# Designing a nanobody against an Fe/B12 periplasmic-binding protein

Target sequence: MWQQLQSLLKRNETASVFIFDRGRRLYVMGYTGLPTSLYHSSGFQPGELVKKIIDAEQGYKEITLDLIPDYAGDRIFLLLPENPLSKLATMELMESPLWHSLPAVKNGHAYLVDAVKWNSSDAFTREKLMGVLPRLLGQSP

Starting nanobody: QVQLVESGGGLVQAGGSLRLSCAASGSLSDMSLMGWYRQAPGKQRELVAAIASSGIAIYADSVKGRFTLSRDNAKNTVYLQMNSLKPEDTAVYYCNVNDDEEYWGQGTQVTVSS

The target was an Fe/B12 periplasmic-binding domain-containing protein from Bacillaceae, possibly just one domain of it. The site had a largely helical face, with nonpolar P84, L85, L88 and M91 beside acidic E92 and E95, and a neighboring region carrying F20, L65 and the basic pair R24 and R25. The starting nanobody's CDR2 loop lay on the helical face, CDR3 met target R24, and CDR1 spanned both regions. Numbering is sequential along each chain, not an antibody scheme.

All structures and binding effects here were predicted by computer, not measured. Each variant was compared with the parent sequence, the best design up to that point, and its replacements were carried forward only if it ranked better.

## The helical face and its edges

The variant D30F+I56V ranked about the same as the parent sequence. In CDR1, D30 had only grazed target E92, whereas phenylalanine lay against target S96 and L98. In CDR2, the shorter valine kept target L88 but lost M91 and E95. Packing gained in one loop may have offset packing lost in the other.

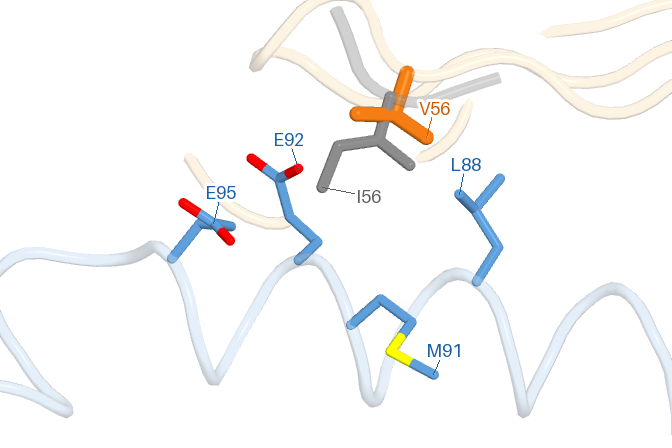
I56V near target L88, M91, E92 and E95, with the old side chain in gray, the new one in orange and target residues in blue. Throughout, dashed lines are the polar contacts of just the one model drawn; the text goes by what most predictions agree on, which may be fewer bonds.

S53R+N96Y also left the ranking essentially unchanged. Arginine gave up the serine's hydrogen bond to target E92, while the CDR3 tyrosine turned a marginal contact with target L85 into packing. Nearby, binder N98 lost its hold on target L85 and the R24 backbone, so this too looked like a trade.

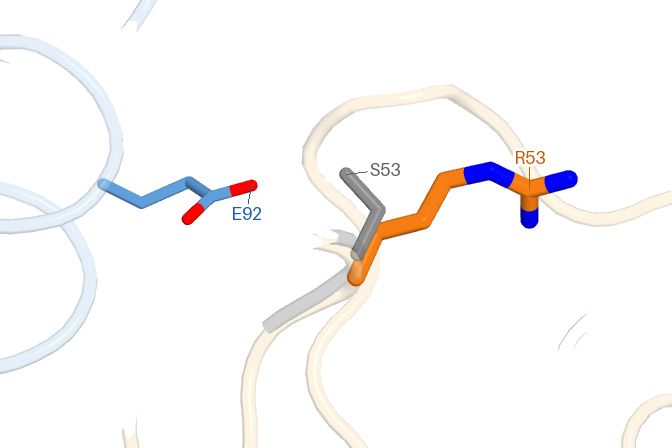
S53R beside target E92.

With S54L+D100Y, the ranking again held level. Leucine kept the backbone hydrogen bond to target E92 and exchanged the side-chain bond for packing against E92 and E95. In CDR3, tyrosine replaced a salt bridge to target R24 with packing against R24 and T64. The added surface may have compensated for the lost polar bonds.

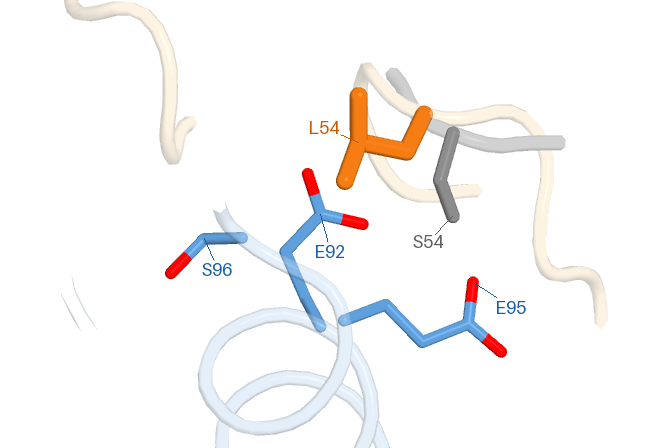
S54L with target E92, E95 and S96.

S32G+D99F ranked far worse, and the complex could not be modelled reliably. Binder D99 had held target R24 through a salt bridge and a backbone hydrogen bond, while S32 had only brushed it. Phenylalanine cannot pair with a charge, and glycine may have loosened CDR1, so either could have contributed.

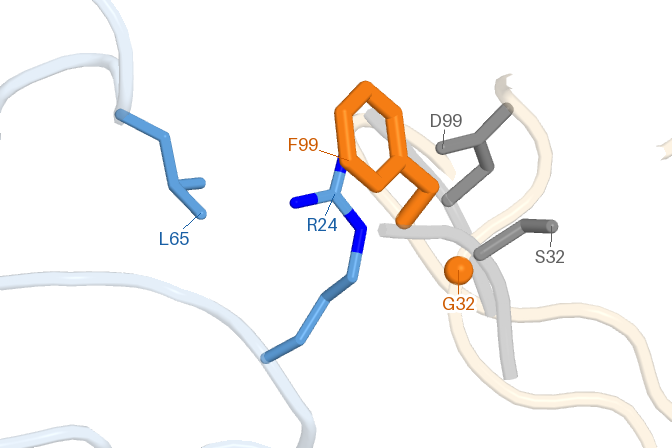
S32G+D99F laid onto the parent pose, near target R24 and L65.

S53R+I58W ranked better and became the parent sequence. Arginine again gave up the hydrogen bond to target E92, while tryptophan covered the same target residues as isoleucine, P84 and L88. Binder framework residue L47 gained packing against target L85. A broad ring plausibly suited this nonpolar patch, but the contacts did not clearly explain the gain or assign it to either replacement.

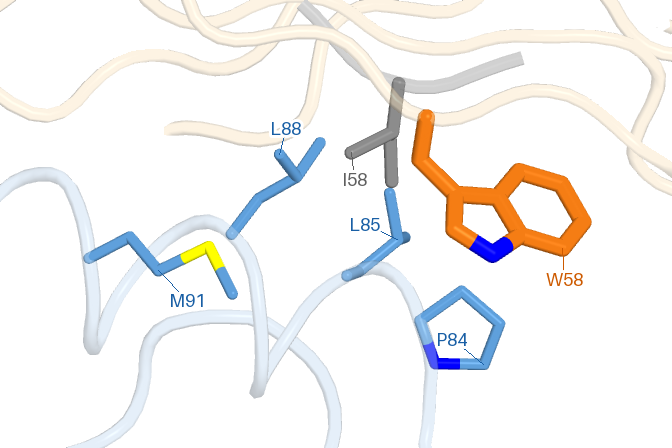
I58W among target P84, L85, L88 and M91.

## The arginine pair and the nonpolar patch beside it

A52N+N98E ranked far worse, leaving no dependable model of the complex. The small A52 in CDR2 had rested against target E92, and N98 in CDR3 had lightly touched target G23, R24 and L85. Both replacements added bulk, perhaps more than those spaces allowed.

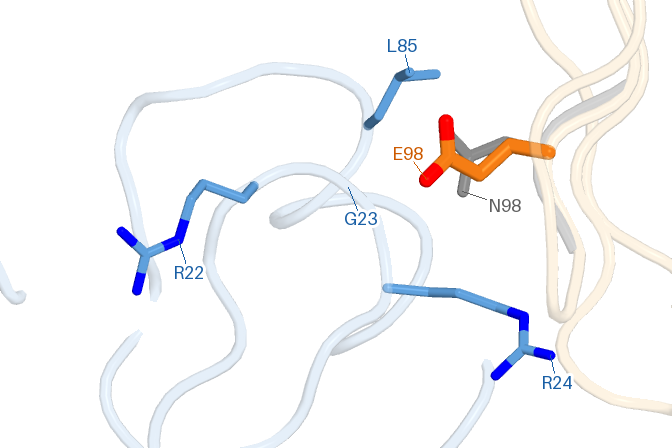
N98E overlaid on the parent pose, with target R22, G23, R24 and L85.

M31V+N98D ranked better, and both replacements were kept. Valine retained methionine's packing against target F20, L65, A89 and E92, added L93, and met R24 through a backbone hydrogen bond instead of packing. Aspartate, about the size of the loosely engaged asparagine, formed a salt bridge with target R25 and a hydrogen bond to the R24 backbone. Binder D99 and D100 also gained backbone hydrogen bonds to target R25. Compact side chains may have let both loops settle around the arginines.

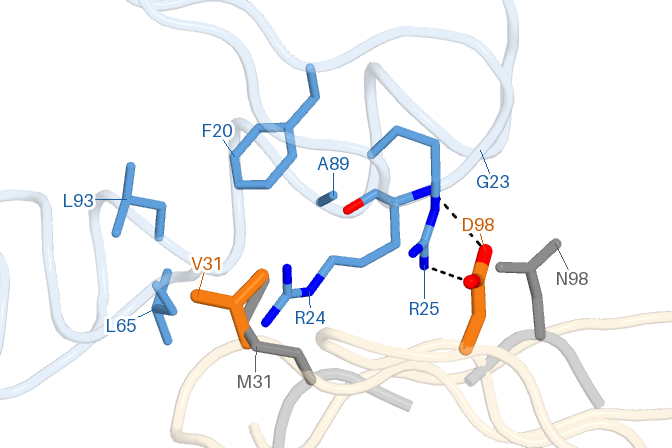
M31V+N98D with target F20, R24, R25, L65, A89 and L93.

The CDR3 variant D99E+E101L ranked far worse and could not be placed on the target with confidence. D99 had formed a salt bridge with target R24, whereas E101 had scarcely reached R25. Glutamate preserves the charge at 99 but adds a carbon, which may have spoiled the geometry. Leucine also removed a negative charge near the arginines.

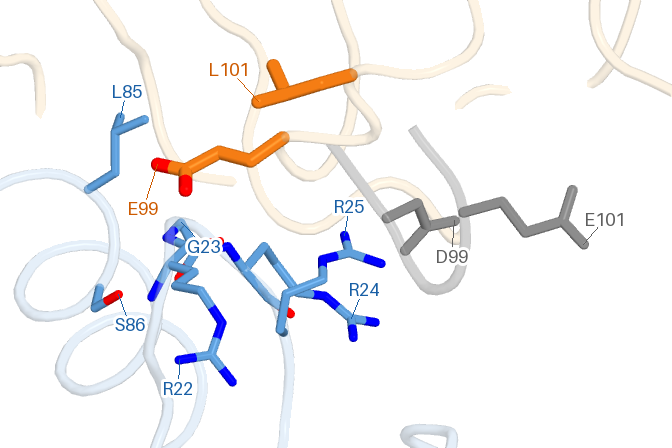
D99E+E101L laid onto the parent pose, near target R22, R24, R25 and L85.

L33P+D98K likewise ranked far worse, with no trustworthy pose. In CDR1, L33 had linked the two regions by touching target R24, L85, L88 and A89. Proline would shorten that reach and constrain the backbone, while lysine would put a positive charge where D98 had paired with target R25.

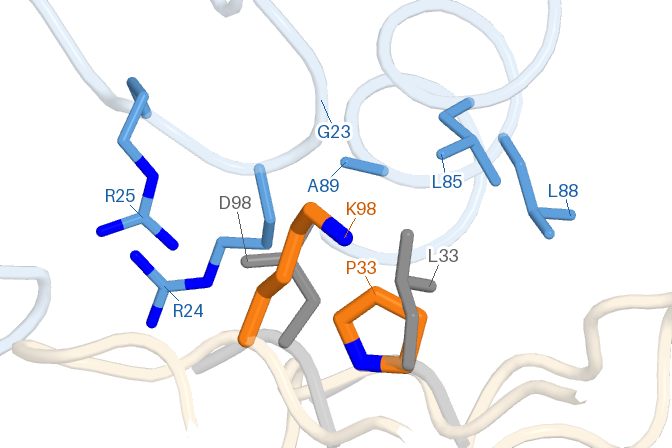
L33P+D98K on the parent pose, with target R24, R25, L85, L88 and A89.

The next variant, L33M+A50V, ranked far worse too, and its placement was uncertain. Binder L33 had packed against target L85 and L88, which A50 in CDR2 only skimmed. Both replacements were nonpolar, so shape was the likelier problem: a longer methionine or a branched valine may have crowded this shared space.

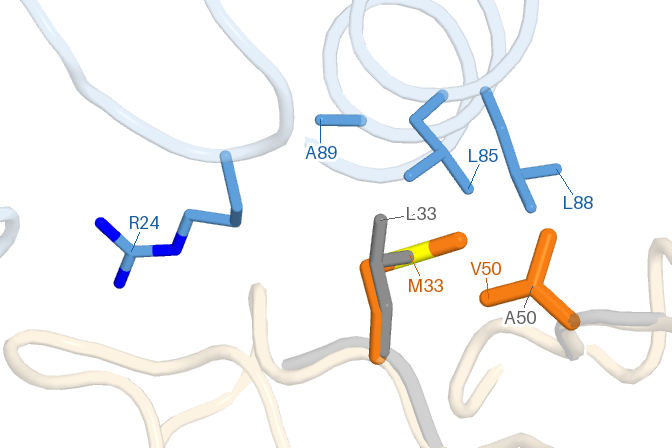
L33M+A50V overlaid on the parent pose, beside target R24, L85, L88 and A89.

With D98P+D100T, the design ranked far worse and yielded no reliable complex. The two aspartates had formed salt bridges with target R25 and R24, respectively, and D100 had also bonded to the backbone of target L65. Removing both charges probably undid this network, and proline may have distorted CDR3.

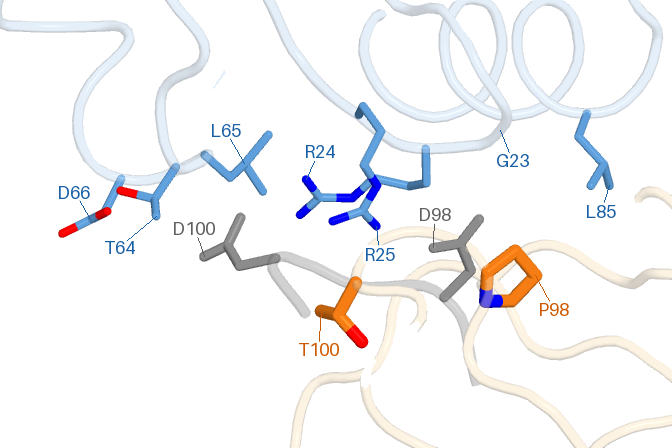
D98P+D100T on the parent pose, near target R24, R25, T64, L65 and D66.

V31M+R53S, which restored two starting residues, ranked worse. Methionine lost the valine's packing against target F20 and A89, and serine bonded to target E92 through its side chain where arginine had used its backbone. Binder S29 and D100 also lost hydrogen bonds to target R24 and R25, respectively. The result favored V31 and R53 as a pair without separating their effects.

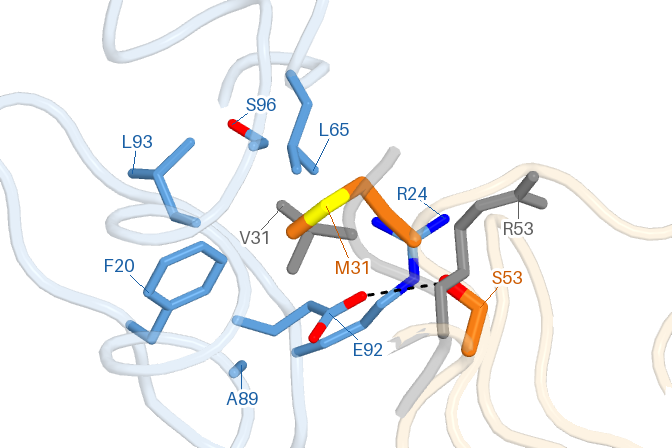
V31M+R53S with target F20, R24, L65, A89, E92 and L93.

A52P+D98L ranked far worse, and no convincing pose emerged. Leucine resembles aspartate in shape but cannot make its salt bridge to target R25 or its hydrogen bond to the R24 backbone. Proline may also have disturbed CDR2 where alanine had rested on target E92.

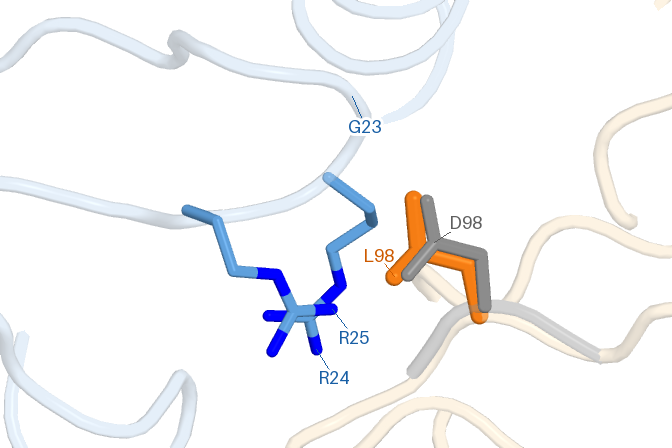
D98L laid onto the parent pose, beside target G23, R24 and R25.

## Around the target's glutamates

V31F+I56R ranked far worse, with the nanobody's position left unresolved. V31 had nestled among target F20, L65, A89 and L93, where a rigid ring may not have fitted. Arginine meanwhile brought length and charge to a position that had packed only against target L88. This variant alone could not distinguish the two effects.

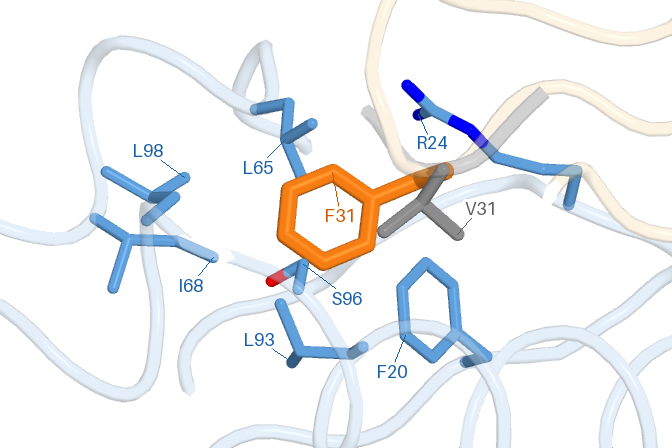
V31F overlaid on the parent pose, among target F20, R24, L65, I68 and L93.

I56R+W58L ranked better and became the new parent sequence. Arginine kept the contact with target L88, added M91 and formed salt bridges with E92 and E95. Its nonpolar stem and charged tip appeared well matched to this mixed surface. Leucine packed against target P84 and L85, where tryptophan had by then covered only P84. This pointed to V31F as the previous variant's problem, although R56 might instead have needed a smaller neighbor at 58.

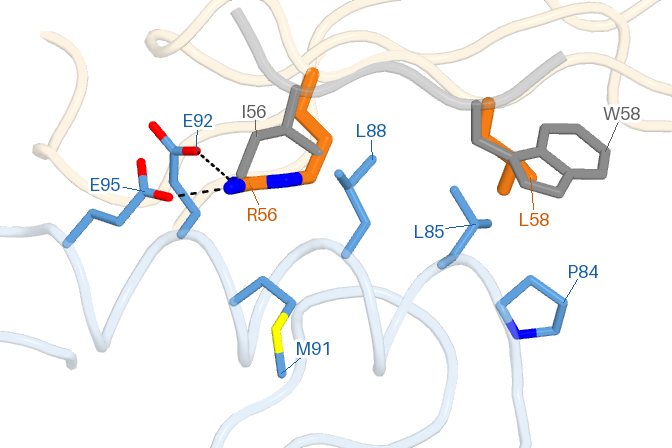
I56R+W58L along target P84, L85, L88, M91, E92 and E95.

D30Y+S54D ranked far worse and gave no credible complex. Binder D30 had made only glancing contacts, including target S96, P97 and L98, while S54 had hydrogen-bonded to target E92. Since an earlier variant tolerated a ring at 30, repulsion between the new aspartate and the target's glutamates seemed the likelier cause.

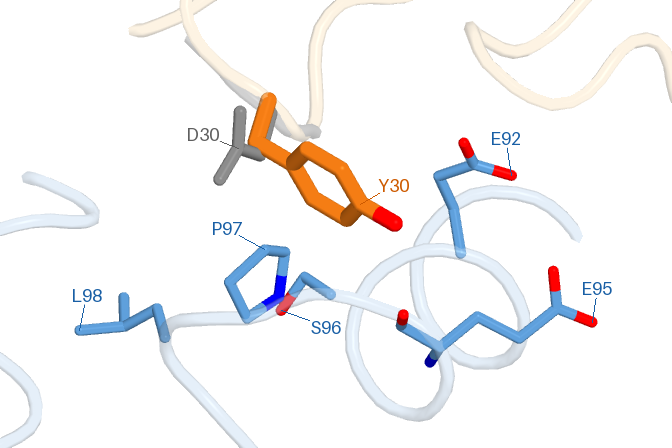
D30Y on the parent pose, near target E92, E95, S96, P97 and L98.

R56K+L58N also ranked far worse, without a dependable pose. Lysine kept the charge but lacked the broad, forked tip with which arginine had engaged target E92 and E95. Asparagine put a polar group where leucine had covered target P84 and L85. Either could have unsettled CDR2.

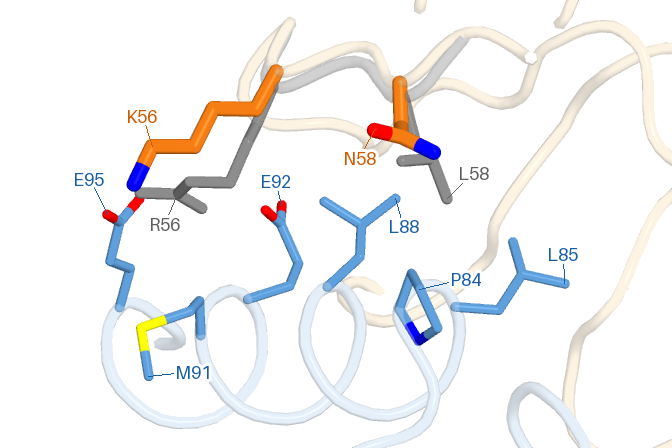
R56K+L58N laid onto the parent pose, with target P84, L85, L88, M91, E92 and E95.

## CDR3 beside target T64 and L65

D100E+E101Y ranked far worse. Glutamate kept the packing against target T64 but lost aspartate's salt bridge to R24 and hydrogen bonds to R25 and L65. Tyrosine, like the glutamate before it, hardly touched target R25. Binder S29, V31 and L33 all lost contacts with target R24, suggesting that a change in CDR3 could disrupt CDR1 through the arginine they shared.

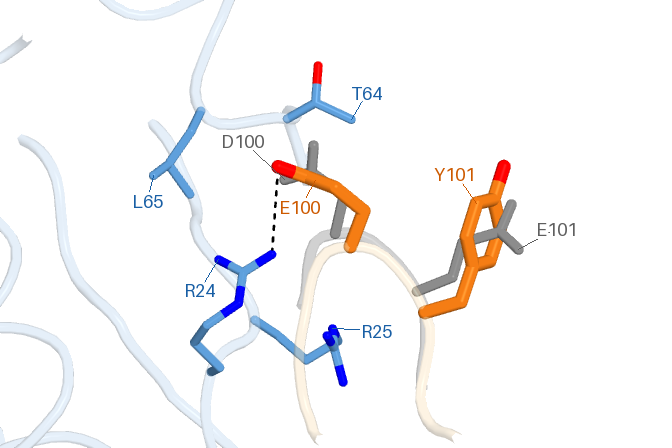
D100E+E101Y beside target R24, R25, T64 and L65.

## What this target wants from a binder

The best design carried M31V+S53R+I56R+I58L+N98D. It ranked far better than the starting nanobody, and its interface was predicted with confidence.

Final sequence: QVQLVESGGGLVQAGGSLRLSCAASGSLSDVSLMGWYRQAPGKQRELVAAIARSGRALYADSVKGRFTLSRDNAKNTVYLQMNSLKPEDTAVYYCNVDDDEEYWGQGTQVTVSS

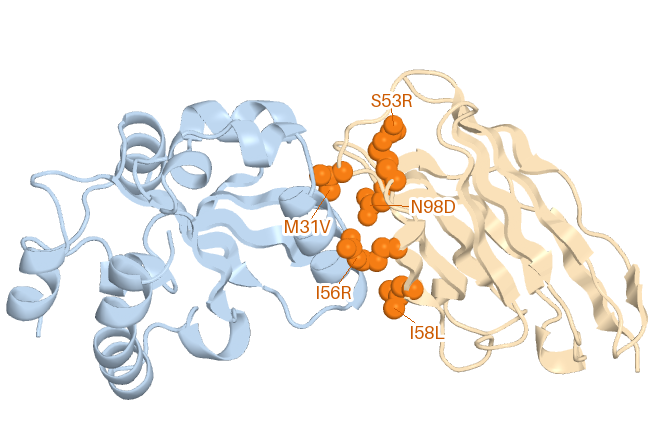
The final complex, with the target in pale blue, the nanobody in pale orange and side chains that differ from the start as orange spheres.

At target R24 and R25, the predictions favored short acidic side chains: binder D98, D99 and D100, supported by backbone hydrogen bonds. Every variant that put glutamate at one of these positions ranked far worse, though each also carried a second replacement. In CDR1, they favored compact V31 against target F20, L65 and L93, with L33 reaching between target R24 and L88.

On the helical face, the predictions favored binder R56 across target E92 and E95, and a nonpolar residue such as L58 over target P84 and L85. Binder R53 and S54 supplied hydrogen bonds to target E92, while positions 50 and 52 stayed small.

With the caution that replacements always came in pairs, the predictions argued against a ring at binder position 31, an acid at 54, a small polar residue at 58, a positive or nonpolar residue at 98, and proline at 33, 52 or 98.